Student: The target is a phasin protein from Rhodobacterales: MSDLELFTKAMHGAAELVDRYGEEFLPAFIAMEEQVRIAQQQSTAMSRALATAKEMAAKSRRSKSYQR

The starting antibody Fv has a heavy chain (HC) and a light chain (LC): VH: QVQLVQSGAEVKKPGASVKVSCKASGYTGVFRELHWVRQAPGQGLEWMGETLLDFDITTYNEKFKGKATMTRDTSTSTAYMELSSLRSEDTAVYYCTIYQLGDDGLKYWGQGTLVTVSS VL: DIVMTQTPLSLSVTPGQPASISCRSSQSLLDSNGNNKLEWYLQKPGQSPKLLIYKASNRFSGVPDRFSGSGSGTDFTLKISRVEAEDVGVYYCFQSLQLPLTFGQGTKLEIK

In silico complex, binder last:
């Protein structure tokens, strides 16, 4: 389970606790909401890094081809 | 896989107490709830209370307040429900069940423990 | 307390025929996530209850597609499109929104 999946589930769980127990669980919801946002940023950064690595590998193969 | 194994059947006299155990294995994740549900012979299901395992908060159905005491031992992953001052109307099957908040409903159930109170 | 009222309390159905069970709540079961906190359980004879439907309409893993749940707010329905012999048991609706959590009375399904 990815961090994004984990924290999204935890955020919805915290919302369920707010529904049942009230405002004392709002800090838990807000904390999980922040973790979802962080995990979204990390997932986007990973996708960008993989795209860059794929591009660099392609450049390396073209450079080797030109050397001949 | 999550498994809930409950203690065996009990026969008690009026006025006694009983402690039903529920041993859990294999659960993962956070925001877990342990619930106790009773079913008197030939009757429907009745929610008795819940413990928010990650917060150690227990909330009872008012009907069972003073009758039931829900405790647990985290070192053995075992929950307990003690019923005090037993009466014949406490004869029932008692189930433990686990829900993970933000997930699907009560999908993990113990096998049930029959408590018979007879004079 | 949210009262859960099931109708009918008993059904006798010929195999292959449809069945429909109604559950009405005394208050809306819609939560702050936008989900209906309504579940359906089947208790087969001699067994623990088993989850069939959660959030009013989602089939739990491994539940046959002849089972479907519908409804929103206060009125909910469980349908079995073609009843099989293995469907015998007592069906409960359950609200998981507000303490105390509450079951409907149960609907006993029998084969005729």
């Amino acid at each position: 389970m990815s961090d994004l999946e984990l924290f999204t589930k935890a955020m919805h769980g915290a919302a369920e606790l707010v529904d049942r127990y009230g405002e004392e669980f709002l800090p838990a919801f807000i904390a999980m909401e922040e973790q979802v946002r962080i995990a979204q940023q990390q997932s986007t950064a990973m996708s960008r890094a993989l795209a860059t690595a794929k591009e660099m590998a392609a450049k390396s193969r073209r450079s080797k081809s030109y050397q001949r | 896989q999550v498994q809930l194994v409950q203690s065996g059947a009990e026969v008690k006299k009026p006025g006694a107490s009983v402690k039903v155990s529920c041993k859990a294995s294999g659960y993962t994740g956070v925001f877990r709830e342990l619930h106790w549900v009773r079913q008197a012979p030939g009757q429907g299901l009745e929610w008795m209370g819940e413990t928010l395992l990650d917060f150690d908060i227990t909330t009872y159905n008012e009907k069972f307040k003073g009758k039931a005491t829900m405790t647990r031992d985290t070192s053995t992953s075992t929950a307990y429900m003690e019923l005090s001052s037993l009466r014949s109307e406490d004869t029932a099957v008692y189930y433990c069940t686990i829900y993970q908040l933000g997930d699907d409903g009560l999908k993990y159930w113990g096998q049930g423990t029959l408590v018979t109170v007879s004079s | 307390d949210i009262v859960m009222t099931q109708t009918p309390l008993s059904l006798s159905v010929t195999p292959g025929q449809p069945a429909s069970i109604s559950c009405r709540s005394s208050q809306s079961l819609l939560d702050s996530n936008g989900n209906n906190k309504l579940e359906w359980y089947l208790q087969k004879p001699g067994q623990s209850p088993k989850l069939l439907i959660y959030k009013a309409s989602n089939r739990f893993s491994g539940v046959p597609d002849r089972f479907s749940g519908s409804g929103s707010g206060t009125d909910f329905t469980l349908k079995i499109s073609r009843v099989e012999a293995e469907d015998v048991g007592v069906y409960y609706c359950f609200q998981s929104l507000q303490l105390p959590l509450t079951f409907g009375q149960g609907t006993k399904l029998e084969i005729k």

Where do they meet?

Tutor: Nothing here is measured in a lab; structures and outcomes alike are computed. Numbering is sequential along each chain, and residues without HC or LC are the target's. The site is mostly helical. HC loops cover Ala10, Gly13, Leu17, Tyr21, Phe25 and Met32, while both chains meet charged residues, among them Lys9, Glu16, Asp19 and Arg20.

Student: Do HC Ile57→Leu, LC Ser96→Ala and LC Leu99→Phe disrupt association with the target?

Tutor: Yes, predicted association is disrupted. In the starting design, HC Ile57 rests on Phe25, LC Leu99 lies against Arg20 and Tyr21, and LC Ser96 grazes Arg20. The variant has no reliable pose, so its new contacts are unknown.

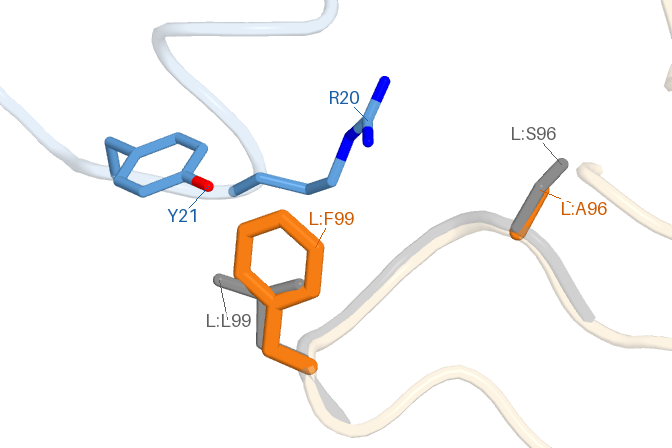
LC Leu99→Phe and LC Ser96→Ala near Arg20 and Tyr21, overlaid on the earlier pose, with old side chains gray, new ones orange and target residues blue. Throughout, dashed lines are the polar contacts of just the one model drawn; the description keeps to bonds found in a majority of the models.

Student: Do HC Ile57→His and HC Leu106→Val loosen the binder's hold?

Tutor: No, the predicted hold becomes firmer, making this the running best. HC His57 keeps the Phe25 contact and adds Tyr21, plausibly because a flat ring suits aromatic neighbours. HC position 106 makes no steady contact either way. Elsewhere, HC Phe55 gains Ala28, and LC Ser32 loses its hydrogen bonds to Asp19. Neither mutation is tested alone.

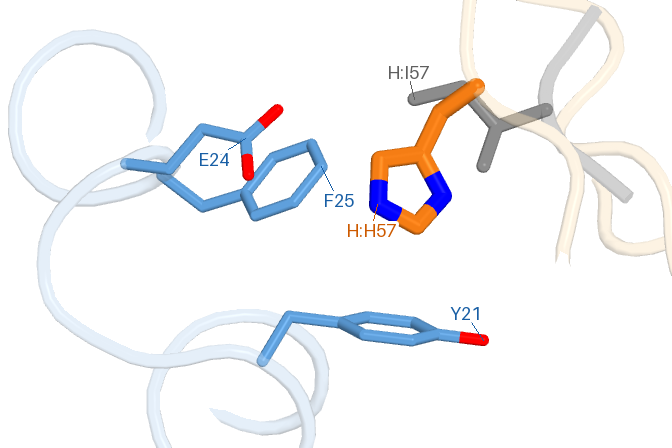
HC Ile57→His beside Tyr21, Glu24 and Phe25.

Student: Would a variant with HC Phe55→Leu and HC Leu101→Phe outcompete the running best?

Tutor: No, it is predicted to lose badly. HC Phe55 covers Leu17, Phe25 and Ala28, while HC Leu101 fits against Gly13, Glu16 and Leu17. No credible pose emerges, but shrinking one side chain and enlarging the other may spoil the fit around Leu17.

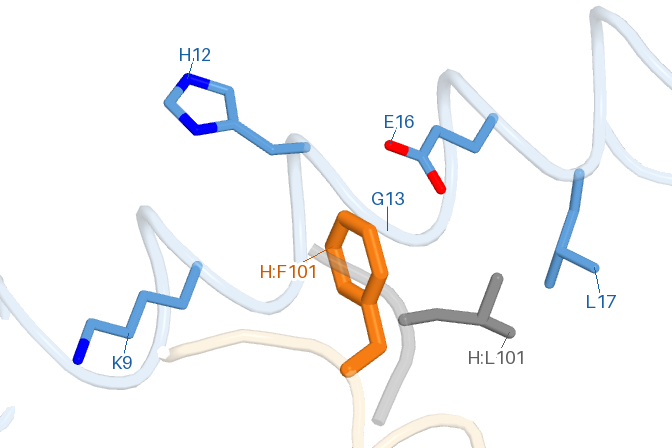
HC Leu101→Phe with Lys9, His12, Gly13, Glu16 and Leu17.

Student: Is the variant with HC Leu53→Met and HC Thr58→Val predicted to be the better binder?

Tutor: Yes, predicted better, and both mutations carry forward. Neither CDR-H2 position steadily touches the target before or after, and HC Val30 even loses its packing on Leu6 and Ala10. The contacts don't explain this gain.

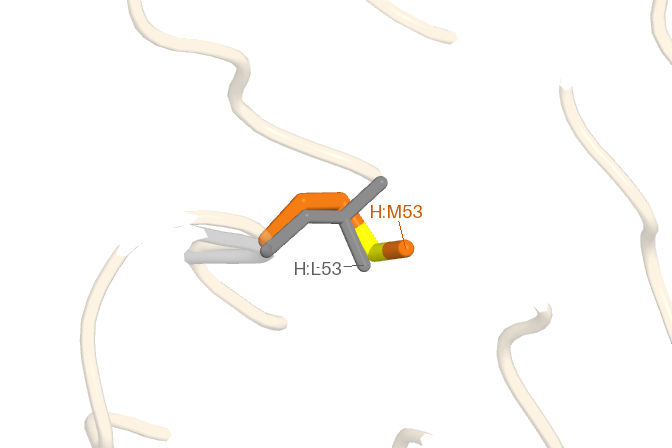
HC Leu53→Met, with no target residue close enough to draw.

Student: Do HC Thr28→Phe, HC Val30→Trp and HC Phe31→Thr disrupt association?

Tutor: Yes, severely, in the prediction. Within CDR-H1, HC Trp30 now packs against Leu6, Phe7 and Ala10, while HC Phe28 finds no steady partner. HC Thr31 trades the phenylalanine's contacts with Ala10 and Met32 for Gly13 and Leu17, and HC Tyr99 loses its hydrogen bond to Glu16. Those losses may outweigh the added packing.

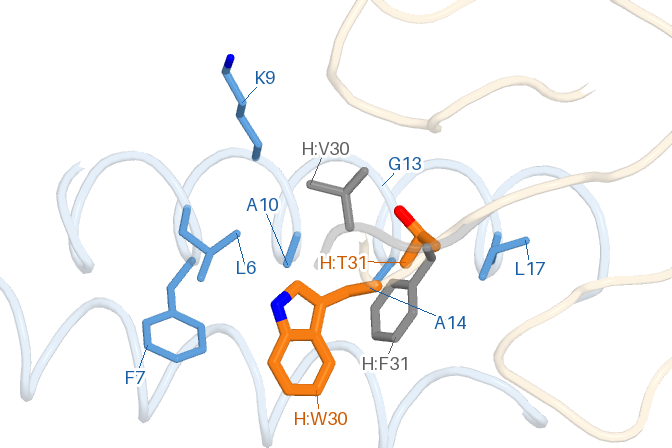
HC Phe31→Thr and HC Val30→Trp with Leu6, Phe7, Ala10, Gly13 and Leu17.

Student: Do HC Arg32→Tyr, HC Asp103→Gly and LC Leu101→Trp reduce the hold?

Tutor: Yes, the modelled hold is reduced. HC Gly103 gives up the salt bridge to Lys9, LC Trp101 loses a light touch on Arg20, and HC position 32 stays out of steady contact. LC Ser96 also loses a backbone hydrogen bond to Arg20. No single loss can be blamed.

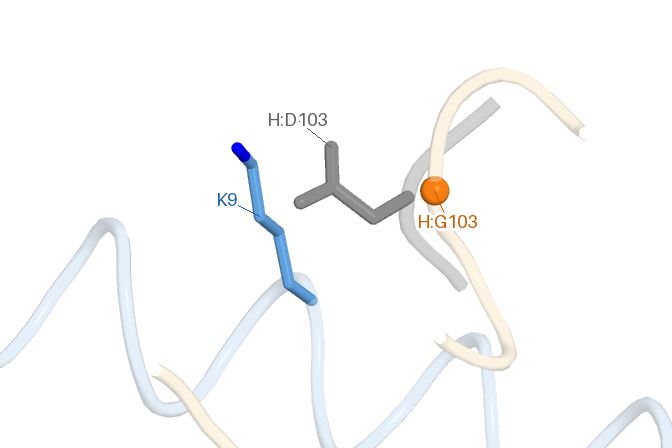
HC Asp103→Gly beside Lys9.

Student: Would HC Phe31→Ile with HC Phe55→Tyr outcompete the running best?

Tutor: No, it is expected to fall far behind. HC Tyr55 keeps the same partners as phenylalanine, but HC Ile31 leaves Ala10 and Met32 for Ala14 and Leu17. HC Tyr99 again lets go of Glu16. This suggests HC position 31 needs the ring's reach, though the added hydroxyl at HC position 55 could also cost something.

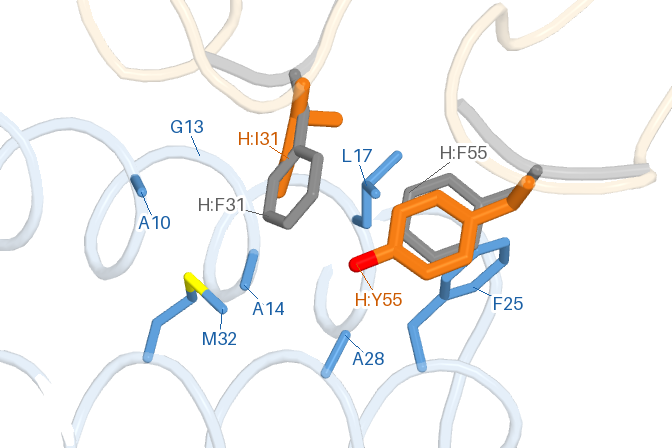
HC Phe55→Tyr and HC Phe31→Ile with Ala10, Ala14, Leu17, Phe25, Ala28 and Met32.

Student: Is the variant with HC Gly29→Leu, HC Asp54→Gln and HC Asp103→Gly predicted to bind better?

Tutor: Yes, predicted better, so it becomes the running best. Where glycine only brushes Leu6, HC Leu29 packs against Met1 and Lys9, whose long side chain offers nonpolar surface. HC Val30 regains Leu6 and Ala10, and HC position 54 still has no steady contact. The new packing may drive the gain. HC Gly103 only skims Glu16, so the Lys9 salt bridge appears dispensable here.

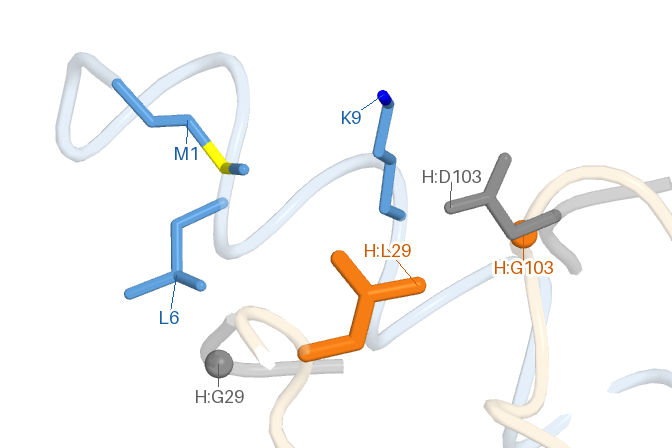
HC Gly29→Leu and HC Asp103→Gly with Met1, Leu6 and Lys9, the old binder overlaid on the new pose.

Student: Do HC Val30→Trp and HC Phe55→Leu disrupt association?

Tutor: Yes, predicted association suffers greatly. HC Trp30 keeps Ala10 but loses Leu6, and HC Leu55 keeps Phe25 but loses Leu17 and Ala28. Both remain hydrophobic yet cover less of the site, so shape probably matters as well as greasiness.

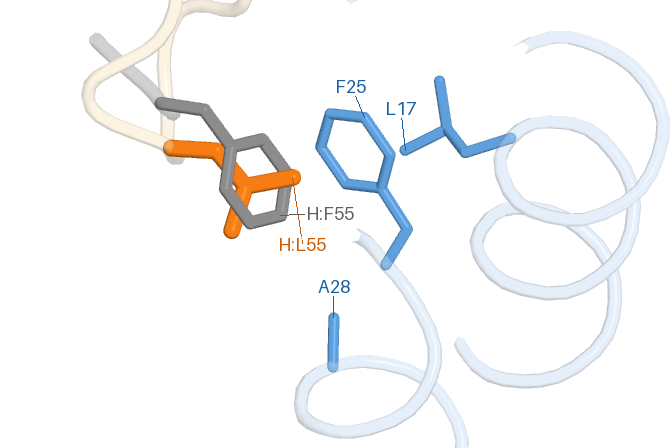
HC Phe55→Leu with Leu17, Phe25 and Ala28.

Student: Do HC Leu52→Arg, HC Thr59→Ser and LC Ser32→Gly weaken the hold?

Tutor: Yes, the predicted hold is far weaker, with no dependable pose. In the running best, HC Thr59 and LC Ser32 only graze Tyr21 and Asp19, respectively, whereas HC Leu52 nestles against Leu17 and Phe25. A charge in that nonpolar patch is the likeliest problem.

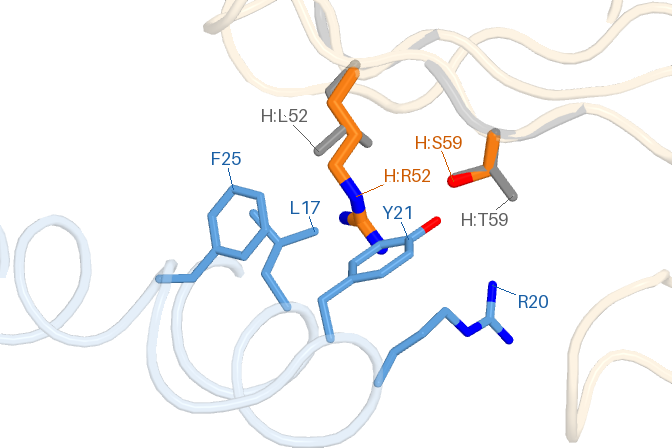
HC Leu52→Arg and HC Thr59→Ser with Leu17, Arg20, Tyr21 and Phe25, overlaid on the earlier pose.

Student: Would HC Leu29→Trp, HC Leu52→Phe and LC Leu97→Trp together outcompete the running best?

Tutor: No, they are predicted to lose by a wide margin. HC Phe52 adds Tyr21 to its partners, but HC Trp29 abandons Met1 and Lys9, and LC Trp97 loses a faint contact with Arg20. HC Tyr99 and HC Leu101 both lose Glu16, suggesting that the larger rings unseat CDR-H3.

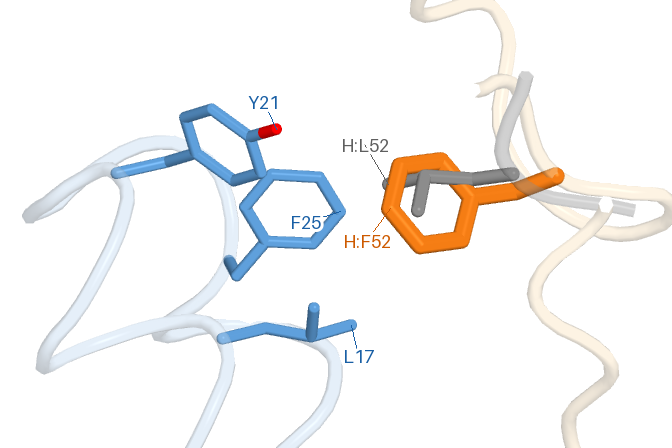
HC Leu52→Phe with Leu17, Tyr21 and Phe25.

Student: Is the variant with HC Phe31→Ile and HC Glu33→Tyr predicted to be the better binder?

Tutor: No, predicted much worse. HC Tyr33 turns a marginal contact with Leu17 into packing, and HC Glu50 gains a salt bridge to Arg20. But HC Ile31 again swaps Ala10 and Met32 for Ala14 and Leu17. That recurring shift strengthens the case for phenylalanine, without isolating it.

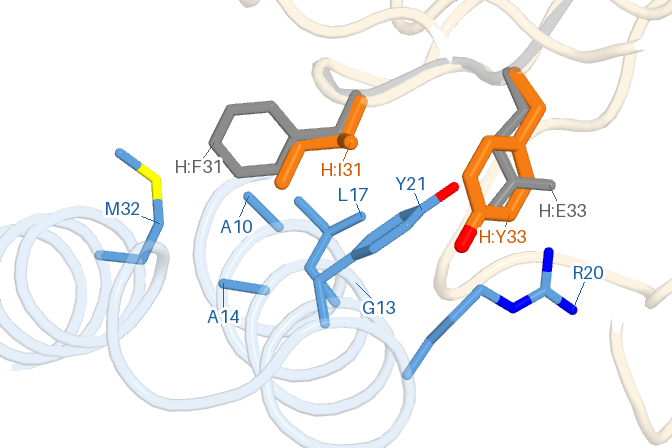
HC Phe31→Ile and HC Glu33→Tyr with Ala10, Ala14, Leu17, Arg20 and Met32.

Student: Do HC Phe55→Gln, LC Ser32→Arg and LC Leu97→Phe disrupt association?

Tutor: Yes, the computed disruption is large. LC Arg32 forms a salt bridge with Asp19, while LC Phe97 has no steady contact. Polar HC Gln55 retains only Phe25, losing Leu17 and Ala28. An added charge pair apparently cannot replace that nonpolar cover.

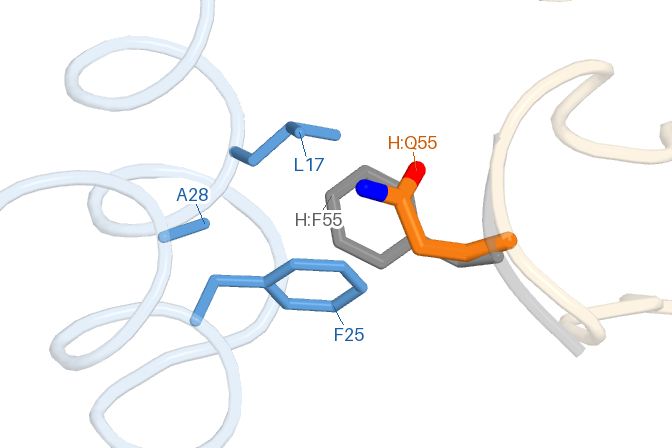
HC Phe55→Gln with Leu17, Phe25 and Ala28.

Student: Do HC Glu33→Ala and HC Leu52→Asp reduce the hold?

Tutor: Yes, sharply, according to the prediction, and the variant cannot be placed with confidence. HC Glu33 only skirts Leu17 and Arg20, so suspicion falls on HC Asp52. As with arginine, burying a charge against Leu17 and Phe25 is probably costly.

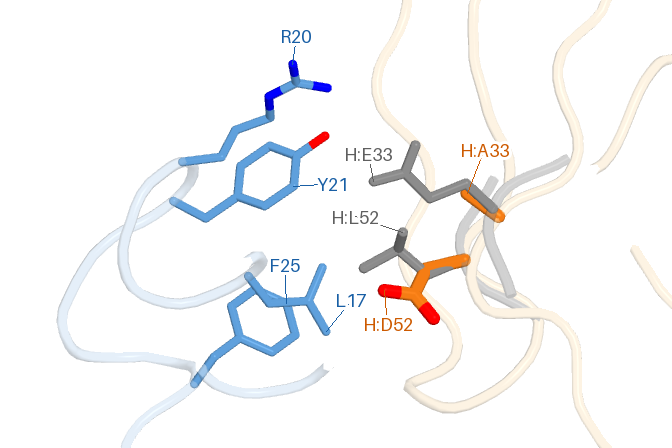
HC Leu52→Asp and HC Glu33→Ala with Leu17, Arg20, Tyr21 and Phe25, overlaid on the earlier pose.

Student: Would HC Leu101→Tyr with LC Leu101→Tyr outcompete the running best?

Tutor: No, it is predicted to trail far behind and has no trustworthy pose. LC Leu101 hardly reaches Arg20, but HC Leu101 sits over Gly13, where the missing side chain allows a close approach to the helix. Tyrosine, like phenylalanine, may not fit that space.

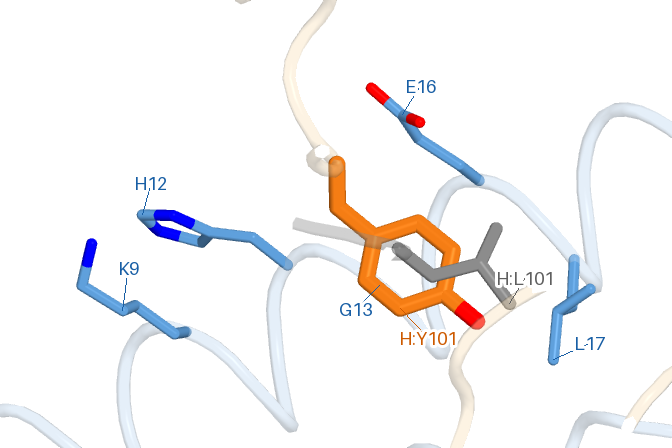
HC Leu101→Tyr with Lys9, His12, Gly13, Glu16 and Leu17.

Student: Is the variant with HC Val30→Ile, HC Thr59→Met and HC Gly102→Gln predicted to bind better?

Tutor: No, predicted far worse, with its placement uncertain. The running best has HC Val30 on Leu6 and Ala10, HC Thr59 at the edge of Tyr21, and the backbone of HC Gly102 hydrogen-bonded to Glu16. A side chain there might obstruct that bond, though all three mutations add bulk.

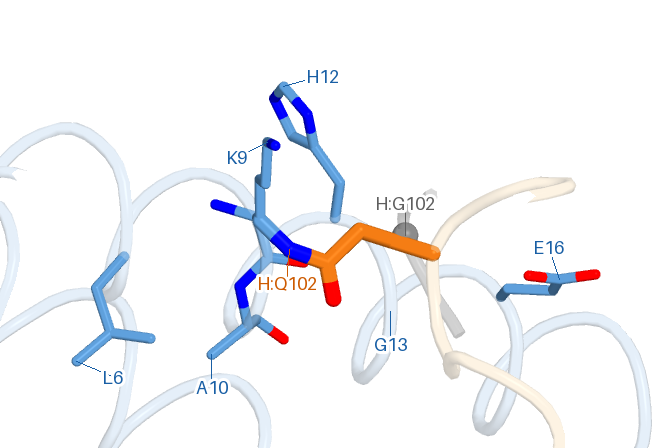
HC Gly102→Gln with Leu6, Lys9, Ala10, His12, Gly13 and Glu16.

Student: Do HC Glu33→Tyr, HC Leu101→Ile and LC Leu99→Asn disrupt association?

Tutor: Yes, predicted association is badly disrupted, leaving no convincing pose. HC Ile101 branches closer to the backbone than leucine, which may spoil the fit over Gly13. LC Asn99 offers less nonpolar surface for Arg20 and Tyr21, and HC Tyr33 adds bulk near Leu17. Any could contribute.

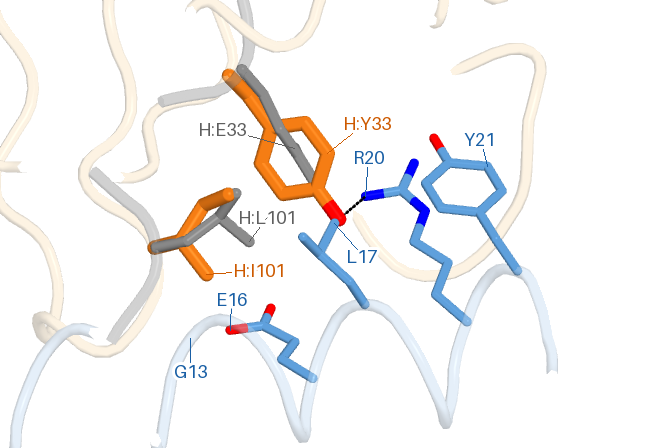
HC Leu101→Ile and HC Glu33→Tyr with Gly13, Glu16, Leu17, Arg20 and Tyr21.

Student: Which design is best overall?

Tutor: The one carrying HC Gly29→Leu, HC Leu53→Met, HC Asp54→Gln, HC Ile57→His, HC Thr58→Val, HC Asp103→Gly and HC Leu106→Val. It is predicted to bind far better than the start, though confidence in its interface is only moderate.

Its sequence is: VH: QVQLVQSGAEVKKPGASVKVSCKASGYTLVFRELHWVRQAPGQGLEWMGETLMQFDHVTYNEKFKGKATMTRDTSTSTAYMELSSLRSEDTAVYYCTIYQLGGDGVKYWGQGTLVTVSS VL: DIVMTQTPLSLSVTPGQPASISCRSSQSLLDSNGNNKLEWYLQKPGQSPKLLIYKASNRFSGVPDRFSGSGSGTDFTLKISRVEAEDVGVYYCFQSLQLPLTFGQGTKLEIK

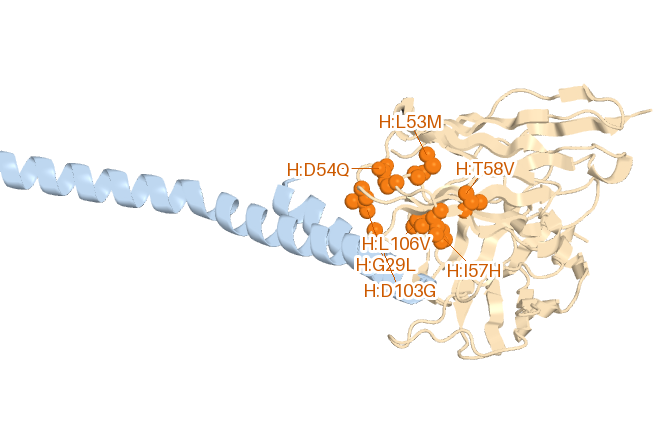
The whole final complex, target pale blue and binder pale orange, with side chains that differ from the start as orange spheres.

Student: What does this target want from a binder?

Tutor: The predictions favor closely fitted nonpolar cover, although no mutation is tested alone. That means phenylalanine at HC 31 for Ala10 and Met32, and at HC 55 for Leu17, Phe25 and Ala28. It means leucine at HC 52 against Leu17 and Phe25, at HC 101 over Gly13, and at LC 99 against Arg20 and Tyr21. Aliphatic HC Leu29 and HC Val30 suit the target's N-terminal end, and the ring of HC His57 suits Tyr21 and Phe25.

The favored hydrogen bonds link HC Tyr99 and the HC Gly102 backbone to Glu16, HC Glu50 to Tyr21, and the LC Ser96 backbone to Arg20.

The predictions argue against charge at HC 52, smaller side chains at HC 31 or HC 55, rings or altered branching at HC 101, tryptophan at HC 29 or HC 30, and giving up nonpolar packing for a salt bridge.